The target is carcinoembryonic antigen-related cell adhesion molecule 1 from bats (Microchiroptera).

Target sequence: MESLSAPVGRGPVPWNWLLLAVSLLNFWSLPTTAQLAIVSTNATEGQDVILRIRNKPPNVRGFMWYRGEEANYKHNIARLGMLQGHRPGPEHSGREQINFDGSLLIKNVTVKDTGIYTIVVYLPDSKKEIGFGRLNVYGE

Starting nanobody, numbered sequentially like the target: QVQLVESGGGLVQPGRSLRLSCAASGYPNGFLGMAWYRQAPGKQRELVASIFNDGSTEYADSVKGRFTISRDNGKNTVYLQMNSLKPEDTAVYYCNVFFSEYWGQGTQVTVSS

Backbone model:
Amino acid sequence: MESLSAPVGRGPVPWNWLLLAVSLLNFWSLPTTAQLAIVSTNATEGQDVILRIRNKPPNVRGFMWYRGEEANYKHNIARLGMLQGHRPGPEHSGREQINFDGSLLIKNVTVKDTGIYTIVVYLPDSKKEIGFGRLNVYGE
Amino acid sequence: QVQLVESGGGLVQPGRSLRLSCAASGYPNGFLGMAWYRQAPGKQRELVASIFNDGSTEYADSVKGRFTISRDNGKNTVYLQMNSLKPEDTAVYYCNVFFSEYWGQGTQVTVSS
């Protein structure tokens, strides 16, 4: 890597600020993956709701959906492996199913379904990404 | 690439025990969780037991109370302790890192008098 800078630290902009700005630009120009998220959704009791995900990475091997902010198995609603199939978890109420695109269908929602949800997406090479979002269910 | 080596299978009499091992390598981002599956002739592959990276476990109803999944600390090795074996446990047993597309050749367990 060849140096592009002359040693001109005597200008109005201090040399260390120029190096800092260049370093920040290099940091910002690093490839970044848009963060996985659940699209926050409002619903009325009795509706079927699909919680969609945003910024899903390519080559997904599986999805795990959780109730709440923690991705602990005791909070797992269900999981879907592309080769392993769909399996309910301890928080599964019989109303939930993960679609092939990773979204979560919840049938006949109630106000008790209101809260934070967590999605973990499993990728090749032991990688995973985590995302969050909120479902608000109102009465009537 | 991910590599999985299953071992510990064999021929045993009903009521006896076996311990299966699965050594996994090629996981640069650490342990994601692992599961044991089995496939009997003419049947679909079915989940037997899972261990998650938070240490939680799950079991198929048909093996609850008889099988125990565990993990070796400091290694990517997972075990399946199979007690009180029955003829219906006869199958090829496969381990799988969660959601991996790679399946090895498995290890045969045969329970027969």
């Amino acid at each position: 890597m060849e140096s592009l800078s002359a040693p001109v630290g005597r200008g109005p902009v201090p040399w260390n600020w120029l190096l800092l700005a260049v370093s920040l630009l290099n940091f910002w120009s690093l490839p970044t993956t848009a963060q996985l998220a659940i699209v926050s959704t409002n619903a009325t009791e009795g509706q079927d709701v699909i919680l969609r995900i945003r910024n899903k990475p390519p080559n997904v091997r599986g999805f795990m959906w959780y109730r709440g902010e923690e991705a602990n198995y005791k909070h797992n609603i269900a999981r879907l492996g592309m080769l392993q199939g769909h399996r309910p978890g301890p928080e599964h109420s019989g109303r939930e199913q993960i679609n092939f695109d990773g979204s979560l269908l919840i049938k006949n929602v109630t106000v008790k379904d209101t809260g934070i949800y967590t999605i973990v997406v499993y990728l090749p090479d032991s990688k995973k990404e985590i995302g969050f979002g909120r479902l608000n269910v109102y009465g009537e | 690439q991910v590599q999985l080596v299953e071992s510990g299978g064999g021929l045993v009499q009903p009521g006896r025990s076996l311990r299966l091992s699965c050594a996994a390598s090629g996981y640069p981002n650490g342990f994601l969780g692992m599961a044991w599956y089995r496939q009997a002739p003419g049947k679909q592959r079915e989940l037997v037991a899972s261990i998650f990276n938070d240490g939680s476990t799950e079991y198929a109803d048909s093996v609850k109370g008889r099988f125990t999944i565990s993990r070796d600390n400091g290694k990517n090795t997972v075990y399946l302790q199979m007690n009180s074996l029955k003829p219906e446990d006869t199958a090829v047993y496969y381990c799988n890192v969660f959601f991996s597309e790679y399946w090895g050749q498995g290890t045969q367990v045969t329970v027969s008098s």

All structures and binding outcomes here are computed predictions, not measurements.

## Round 1: E58W/F99N

What happens if we introduce E58W/F99N into the binder? Predicted binding drops sharply.

In the starting binder, E58 in CDR2 forms salt bridges with target R79 and R87 and a hydrogen bond with Y73. F99 in CDR3 rests against target R61, G62, M64, R79, G81 and Y122. The variant has no reliable pose, and either mutation could be responsible.

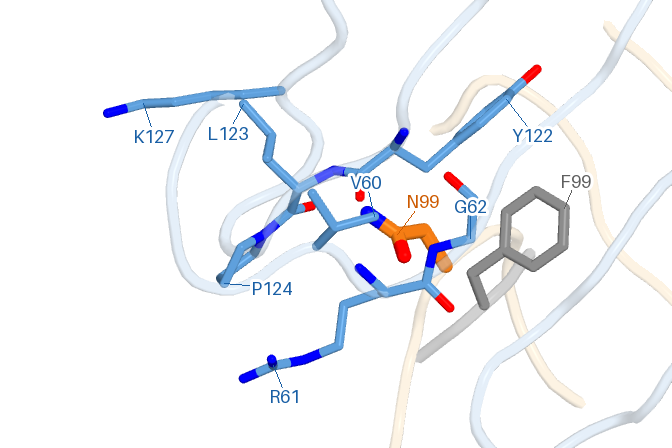
F99N overlaid on the earlier pose near target R61, G62 and Y122, with the old side chain gray, the new one orange and target residues blue. Each close-up shows one of several predicted models, with close polar atoms joined by dashes; the text goes by what most predictions agree on, which may be fewer bonds.

## Round 2: E58W

What is the expected effect of E58W alone? It should greatly diminish binding.

Again no dependable pose emerges. Tryptophan is bulky and uncharged, so the likely cost is the loss of glutamate's pairing with the two target arginines.

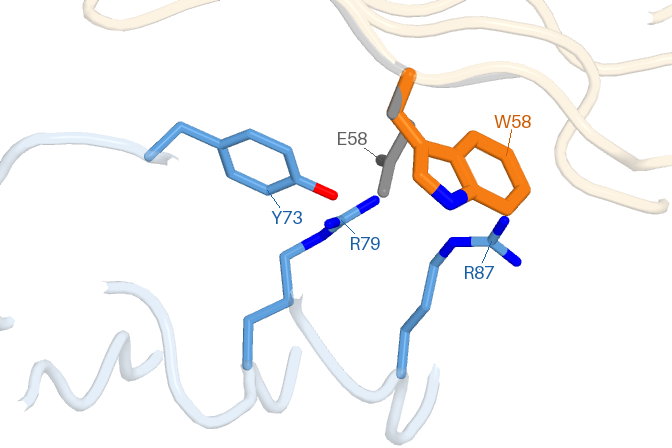
E58W overlaid on the earlier pose beside target Y73, R79 and R87.

## Round 3: F99Y/S100D

Should F99Y/S100D bind worse than the best design so far, still the starting one? Yes, it is predicted to be far worse.

Binder Y99 keeps phenylalanine's partners. Its neighbor D100 retains serine's backbone hydrogen bond to target Q84 and adds a salt bridge to R61. These contacts do not explain the decline, but they show that an extra salt bridge does not guarantee improvement.

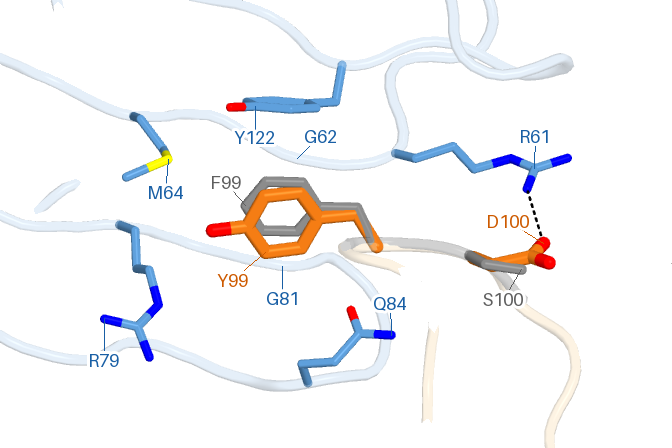
F99Y/S100D among target R61, M64, Q84 and Y122.

## Round 4: F99W

Could F99W weaken the interaction? Yes, the prediction is weaker binding.

Tryptophan touches the same target residues as phenylalanine. Glycines such as target G62 and G81 let a ring lie close to the backbone, and the larger ring may fit there less comfortably.

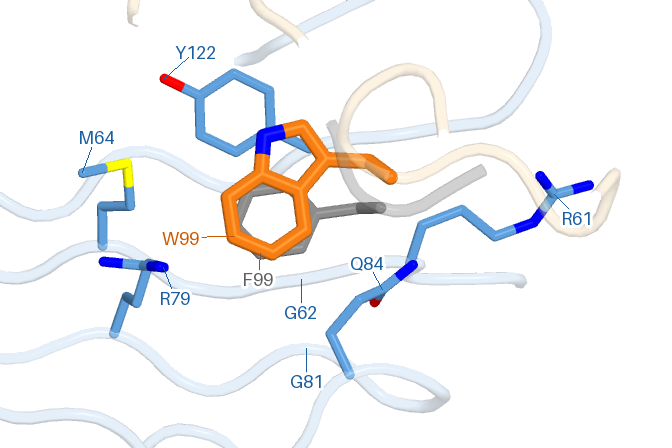
F99W beside target G62, M64, G81 and Y122.

## Round 5: F99N

What happens with F99N by itself? Computed binding falls steeply.

The variant cannot be placed on the target with confidence. A small polar amide probably cannot cover the patch that the phenyl ring occupies. Each mutation from round 1 is therefore damaging alone.

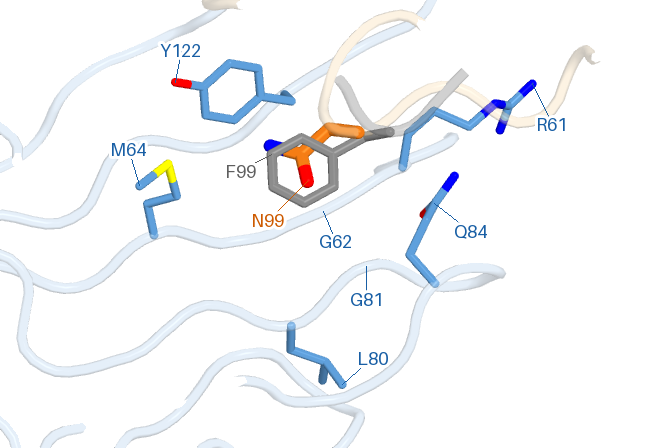
F99N overlaid on the earlier pose near target G62, M64 and Y122.

## Round 6: L32Y

What should we expect from L32Y in CDR1? Predicted binding stays about the same.

Leucine lies against target Y122, S126 and K128, and tyrosine keeps Y122 and K128. Binder D54 loses its hydrogen bond to the backbone of target Y73, and E58 no longer packs against R87. A larger, mostly hydrophobic side chain seems tolerated, but it is not kept.

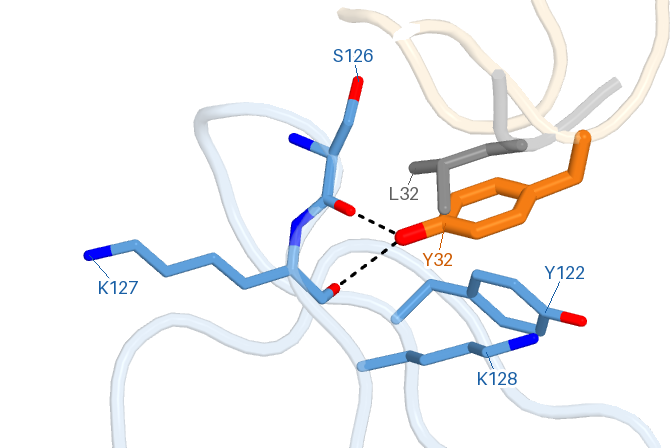
L32Y near target Y122, S126 and K128.

## Round 7: P28T/N29D

Should P28T/N29D in CDR1 bind worse than the best design so far? No, it is predicted to bind better, and both mutations carry forward.

The original pair only grazes the target loop around D125 and S126. T28 still brushes S126, while D29 has no lasting contact. Binder L32 gains packing against target M64, though E58 loses its packing against R87. The binder loop may settle differently, but neither mutation can be credited alone.

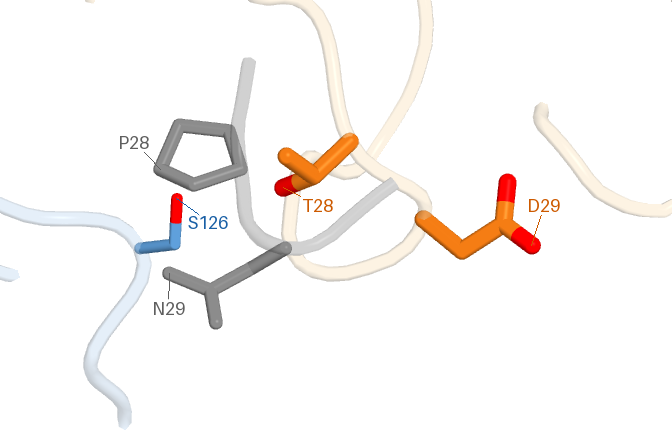
P28T/N29D near target S126, with the old binder overlaid on the new pose.

## Round 8: S56D

Could S56D in CDR2 weaken the interaction? Yes, it is expected to.

Serine and aspartate both sit against target Y73, so the contacts give no clear reason. Perhaps a carboxylate is awkward beside that ring and close to the binder's acidic D54 and E58.

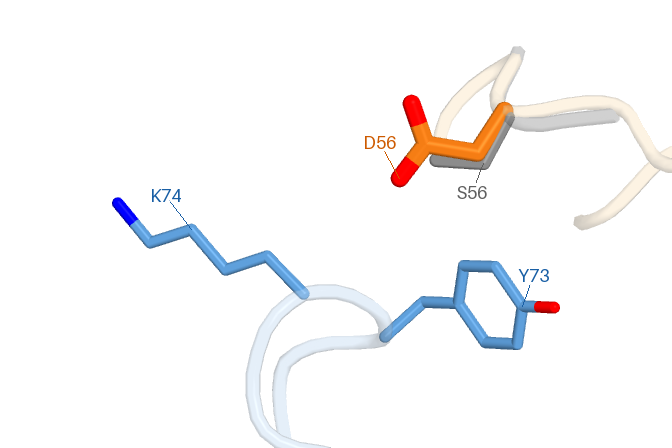
S56D beside target Y73 and K74.

## Round 9: F99Y

What happens if we introduce F99Y without S100D? Predicted binding decreases greatly.

The ring keeps its target partners, and binder F52 even gains contact with target R79. The only chemical change is a hydroxyl, which may be costly to bury or lack room. This mutation could be enough to account for round 3.

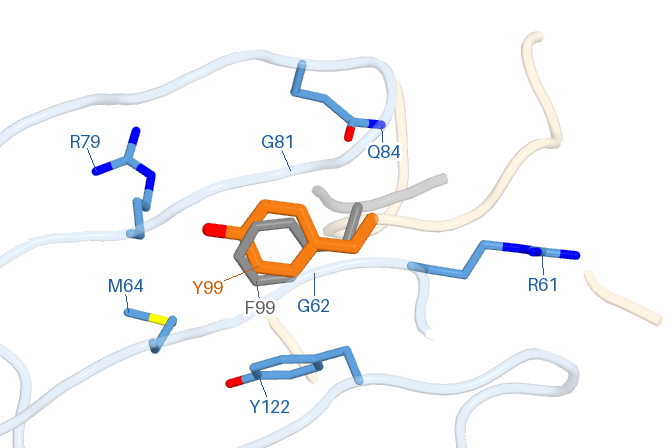
F99Y among target R61, G62, M64, R79 and Y122.

## Round 10: L32Q

What is the expected effect of L32Q? It should diminish binding severely.

Binder L32 now contacts target M64 and Y122, whereas glutamine keeps only Y122. A polar amide is probably a poor partner for this hydrophobic pair.

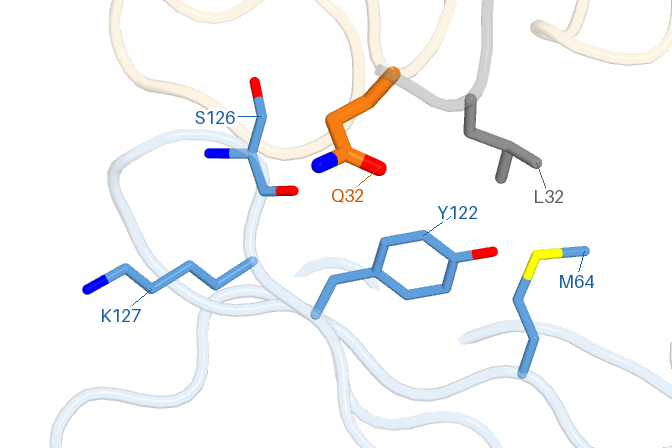
L32Q near target M64 and Y122.

## Round 11: Y59S

Should Y59S in CDR2 bind worse than the best design so far? No, it is predicted to be about equal, and it is not adopted.

Tyrosine makes only glancing contact with target R87, and serine makes no persistent contact. The position appears to contribute little, although it adjoins binder E58.

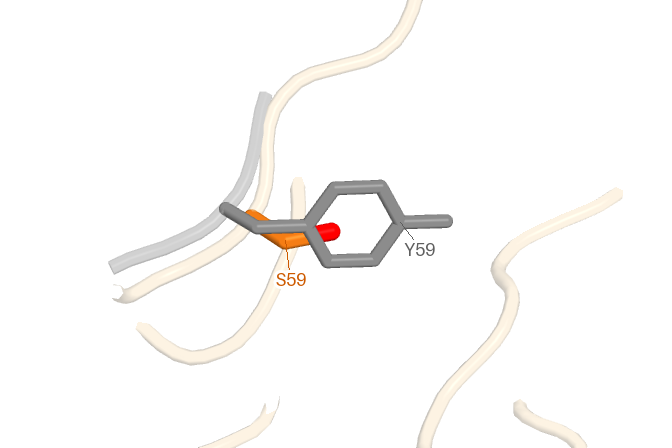
Y59S, with no target residue close enough to be drawn.

## Round 12: T28V/F99Y

Could T28V/F99Y weaken the interaction? Yes, the prediction is much weaker binding.

Valine gives up threonine's faint contact with target S126. Y99 keeps the usual partners and adds target Q84. Since F99Y alone already fares very poorly, this says little about valine.

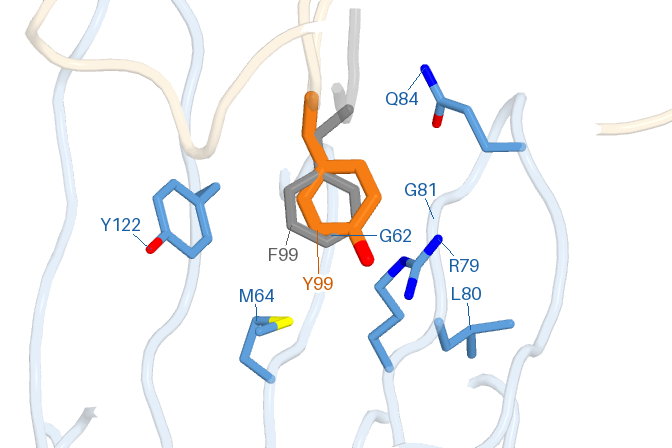
F99Y near target M64, G81, Q84 and Y122.

## Round 13: S100T

What happens if we introduce S100T in CDR3? Predicted binding increases, and this becomes the best design so far.

The backbone hydrogen bond to target Q84 remains, and binder T28 gains a hydrogen bond to target S126. Threonine's branched side chain may steady CDR3, though the local contacts do not reveal the cause.

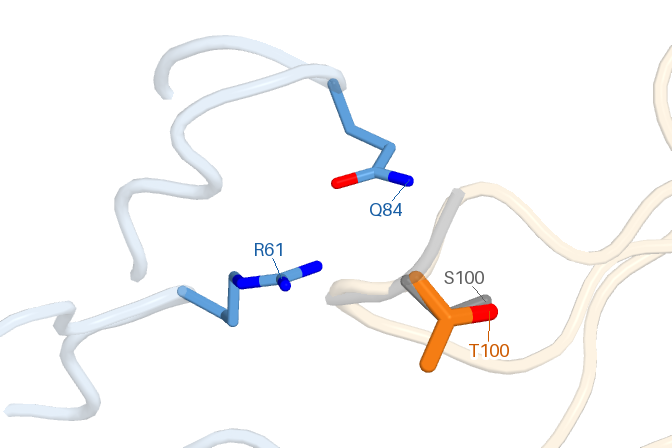
S100T beside target R61 and Q84.

## Round 14: L32I/S56D

What should we expect from L32I/S56D? Modelled binding is greatly diminished.

I32 still meets target M64 and Y122, and D56 still meets Y73, but the bond from binder T28 to target S126 disappears. S56D is already unfavorable alone. Isoleucine's different branching may add to the cost, but its share is not isolated.

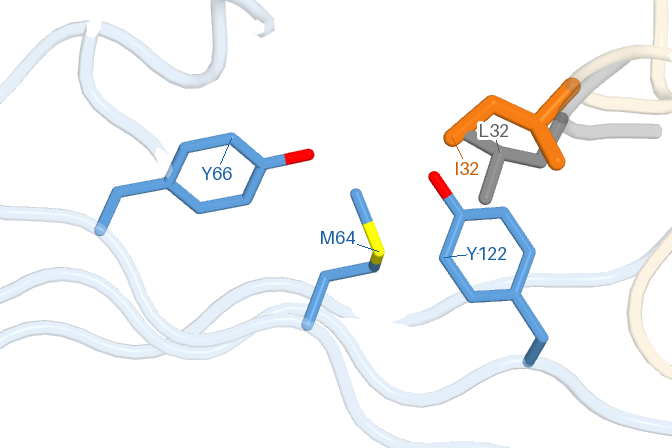
L32I near target M64, Y66 and Y122.

## Round 15: L32N

Should L32N bind worse than the best design so far? Yes, far worse by prediction.

Like glutamine, asparagine keeps target Y122 and loses M64. Binder T28 also loses its bond to target S126. Asparagine is close to leucine in size, which suggests that polarity is the problem.

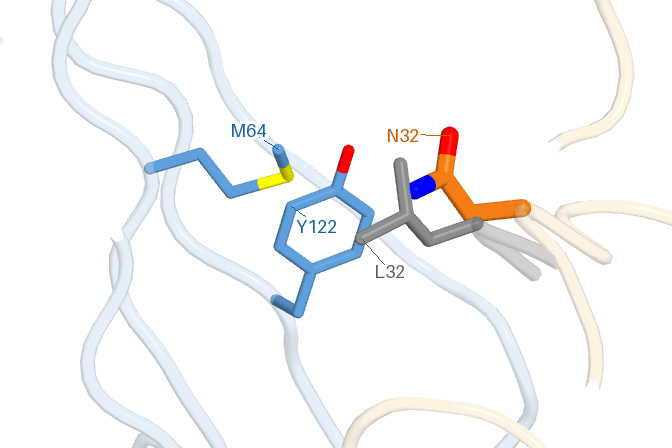
L32N beside target M64 and Y122.

## Round 16: S56G

Could S56G weaken the interaction? That is unlikely: it is predicted to strengthen it, and the mutation is kept.

Glycine hardly reaches target Y73, where serine made contact, while binder F99 adds target L80 to its partners. Together with S56D, this suggests that the position benefits from extra room or backbone freedom.

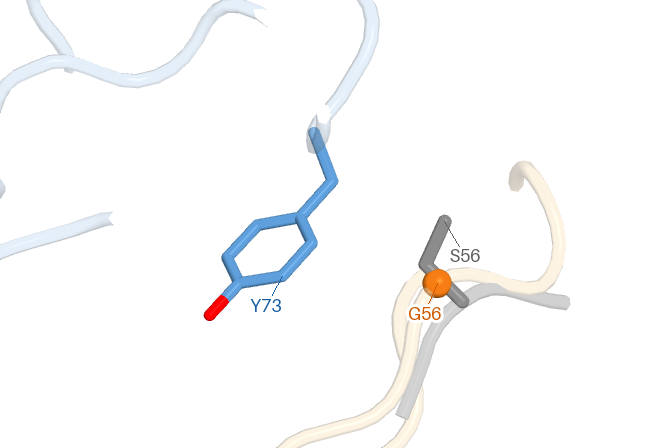
S56G beside target Y73.

## Round 17: F52W/D54M

What happens if we introduce F52W/D54M in CDR2? Predicted binding decreases sharply.

W52 extends phenylalanine's contact with target Y73 to M64 and N76. M54, however, loses aspartate's packing against N72 and Y73 and its hydrogen bond to the Y73 backbone. Binder E58 and T28 lose their hydrogen bonds to target Y73 and S126. Wider packing apparently fails to offset these losses, though the two mutations cannot be separated.

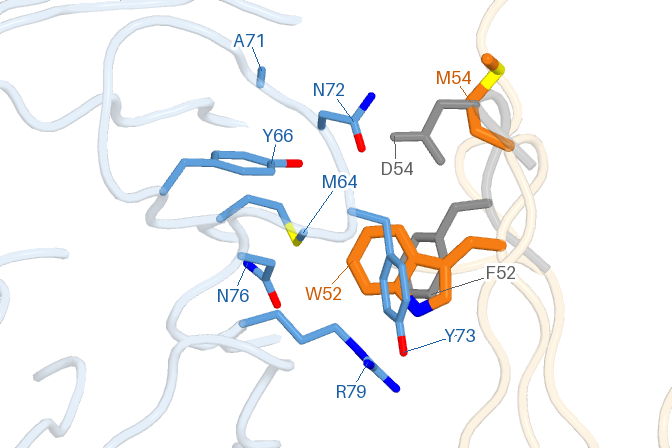
F52W/D54M near target M64, N72, Y73 and N76.

## What this target wants

The best design overall comes from round 16 and carries P28T/N29D/S56G/S100T. It is predicted to bind far better than the start, with a confidently modelled interface.

Final sequence: QVQLVESGGGLVQPGRSLRLSCAASGYTDGFLGMAWYRQAPGKQRELVASIFNDGGTEYADSVKGRFTISRDNGKNTVYLQMNSLKPEDTAVYYCNVFFTEYWGQGTQVTVSS

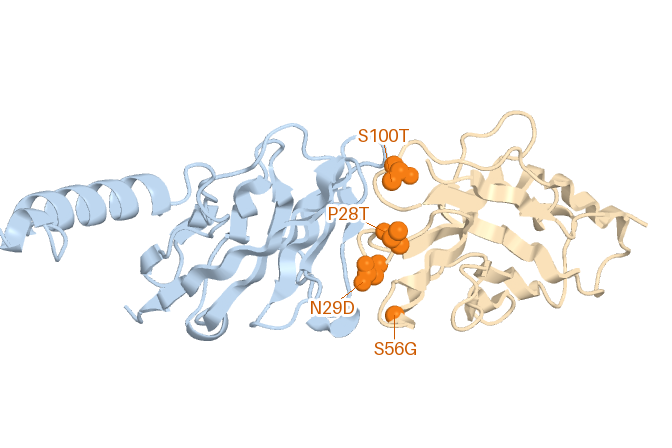
The final complex, with the target pale blue, the binder pale orange and side chains that differ from the start as orange spheres.

The predictions favor phenylalanine at binder position 99, lying against target R61, G62, M64, R79, L80, G81 and Y122. They also favor glutamate at 58, pairing with target R79 and R87 and hydrogen bonding to Y73. Binder position 32 suits a largely hydrophobic side chain beside target M64 and Y122: leucine is retained, and tyrosine is tolerated in the starting design.

Around target Y73, the favored arrangement is binder F52 for packing, D54 for a hydrogen bond to the target backbone and a minimal G56. Binder N96 and the backbone of T100 hydrogen bond to target Q84. T28 and D29, favored as a pair, end up hydrogen bonding to target S126 and K128, the latter through the backbone. Binder position 59 appears to matter little.

The predictions argue against tyrosine, tryptophan or asparagine at 99, tryptophan at 58, polar amides at 32, aspartate at 56 and the F52W/D54M pair. They favor keeping the central contacts intact and making small changes around them.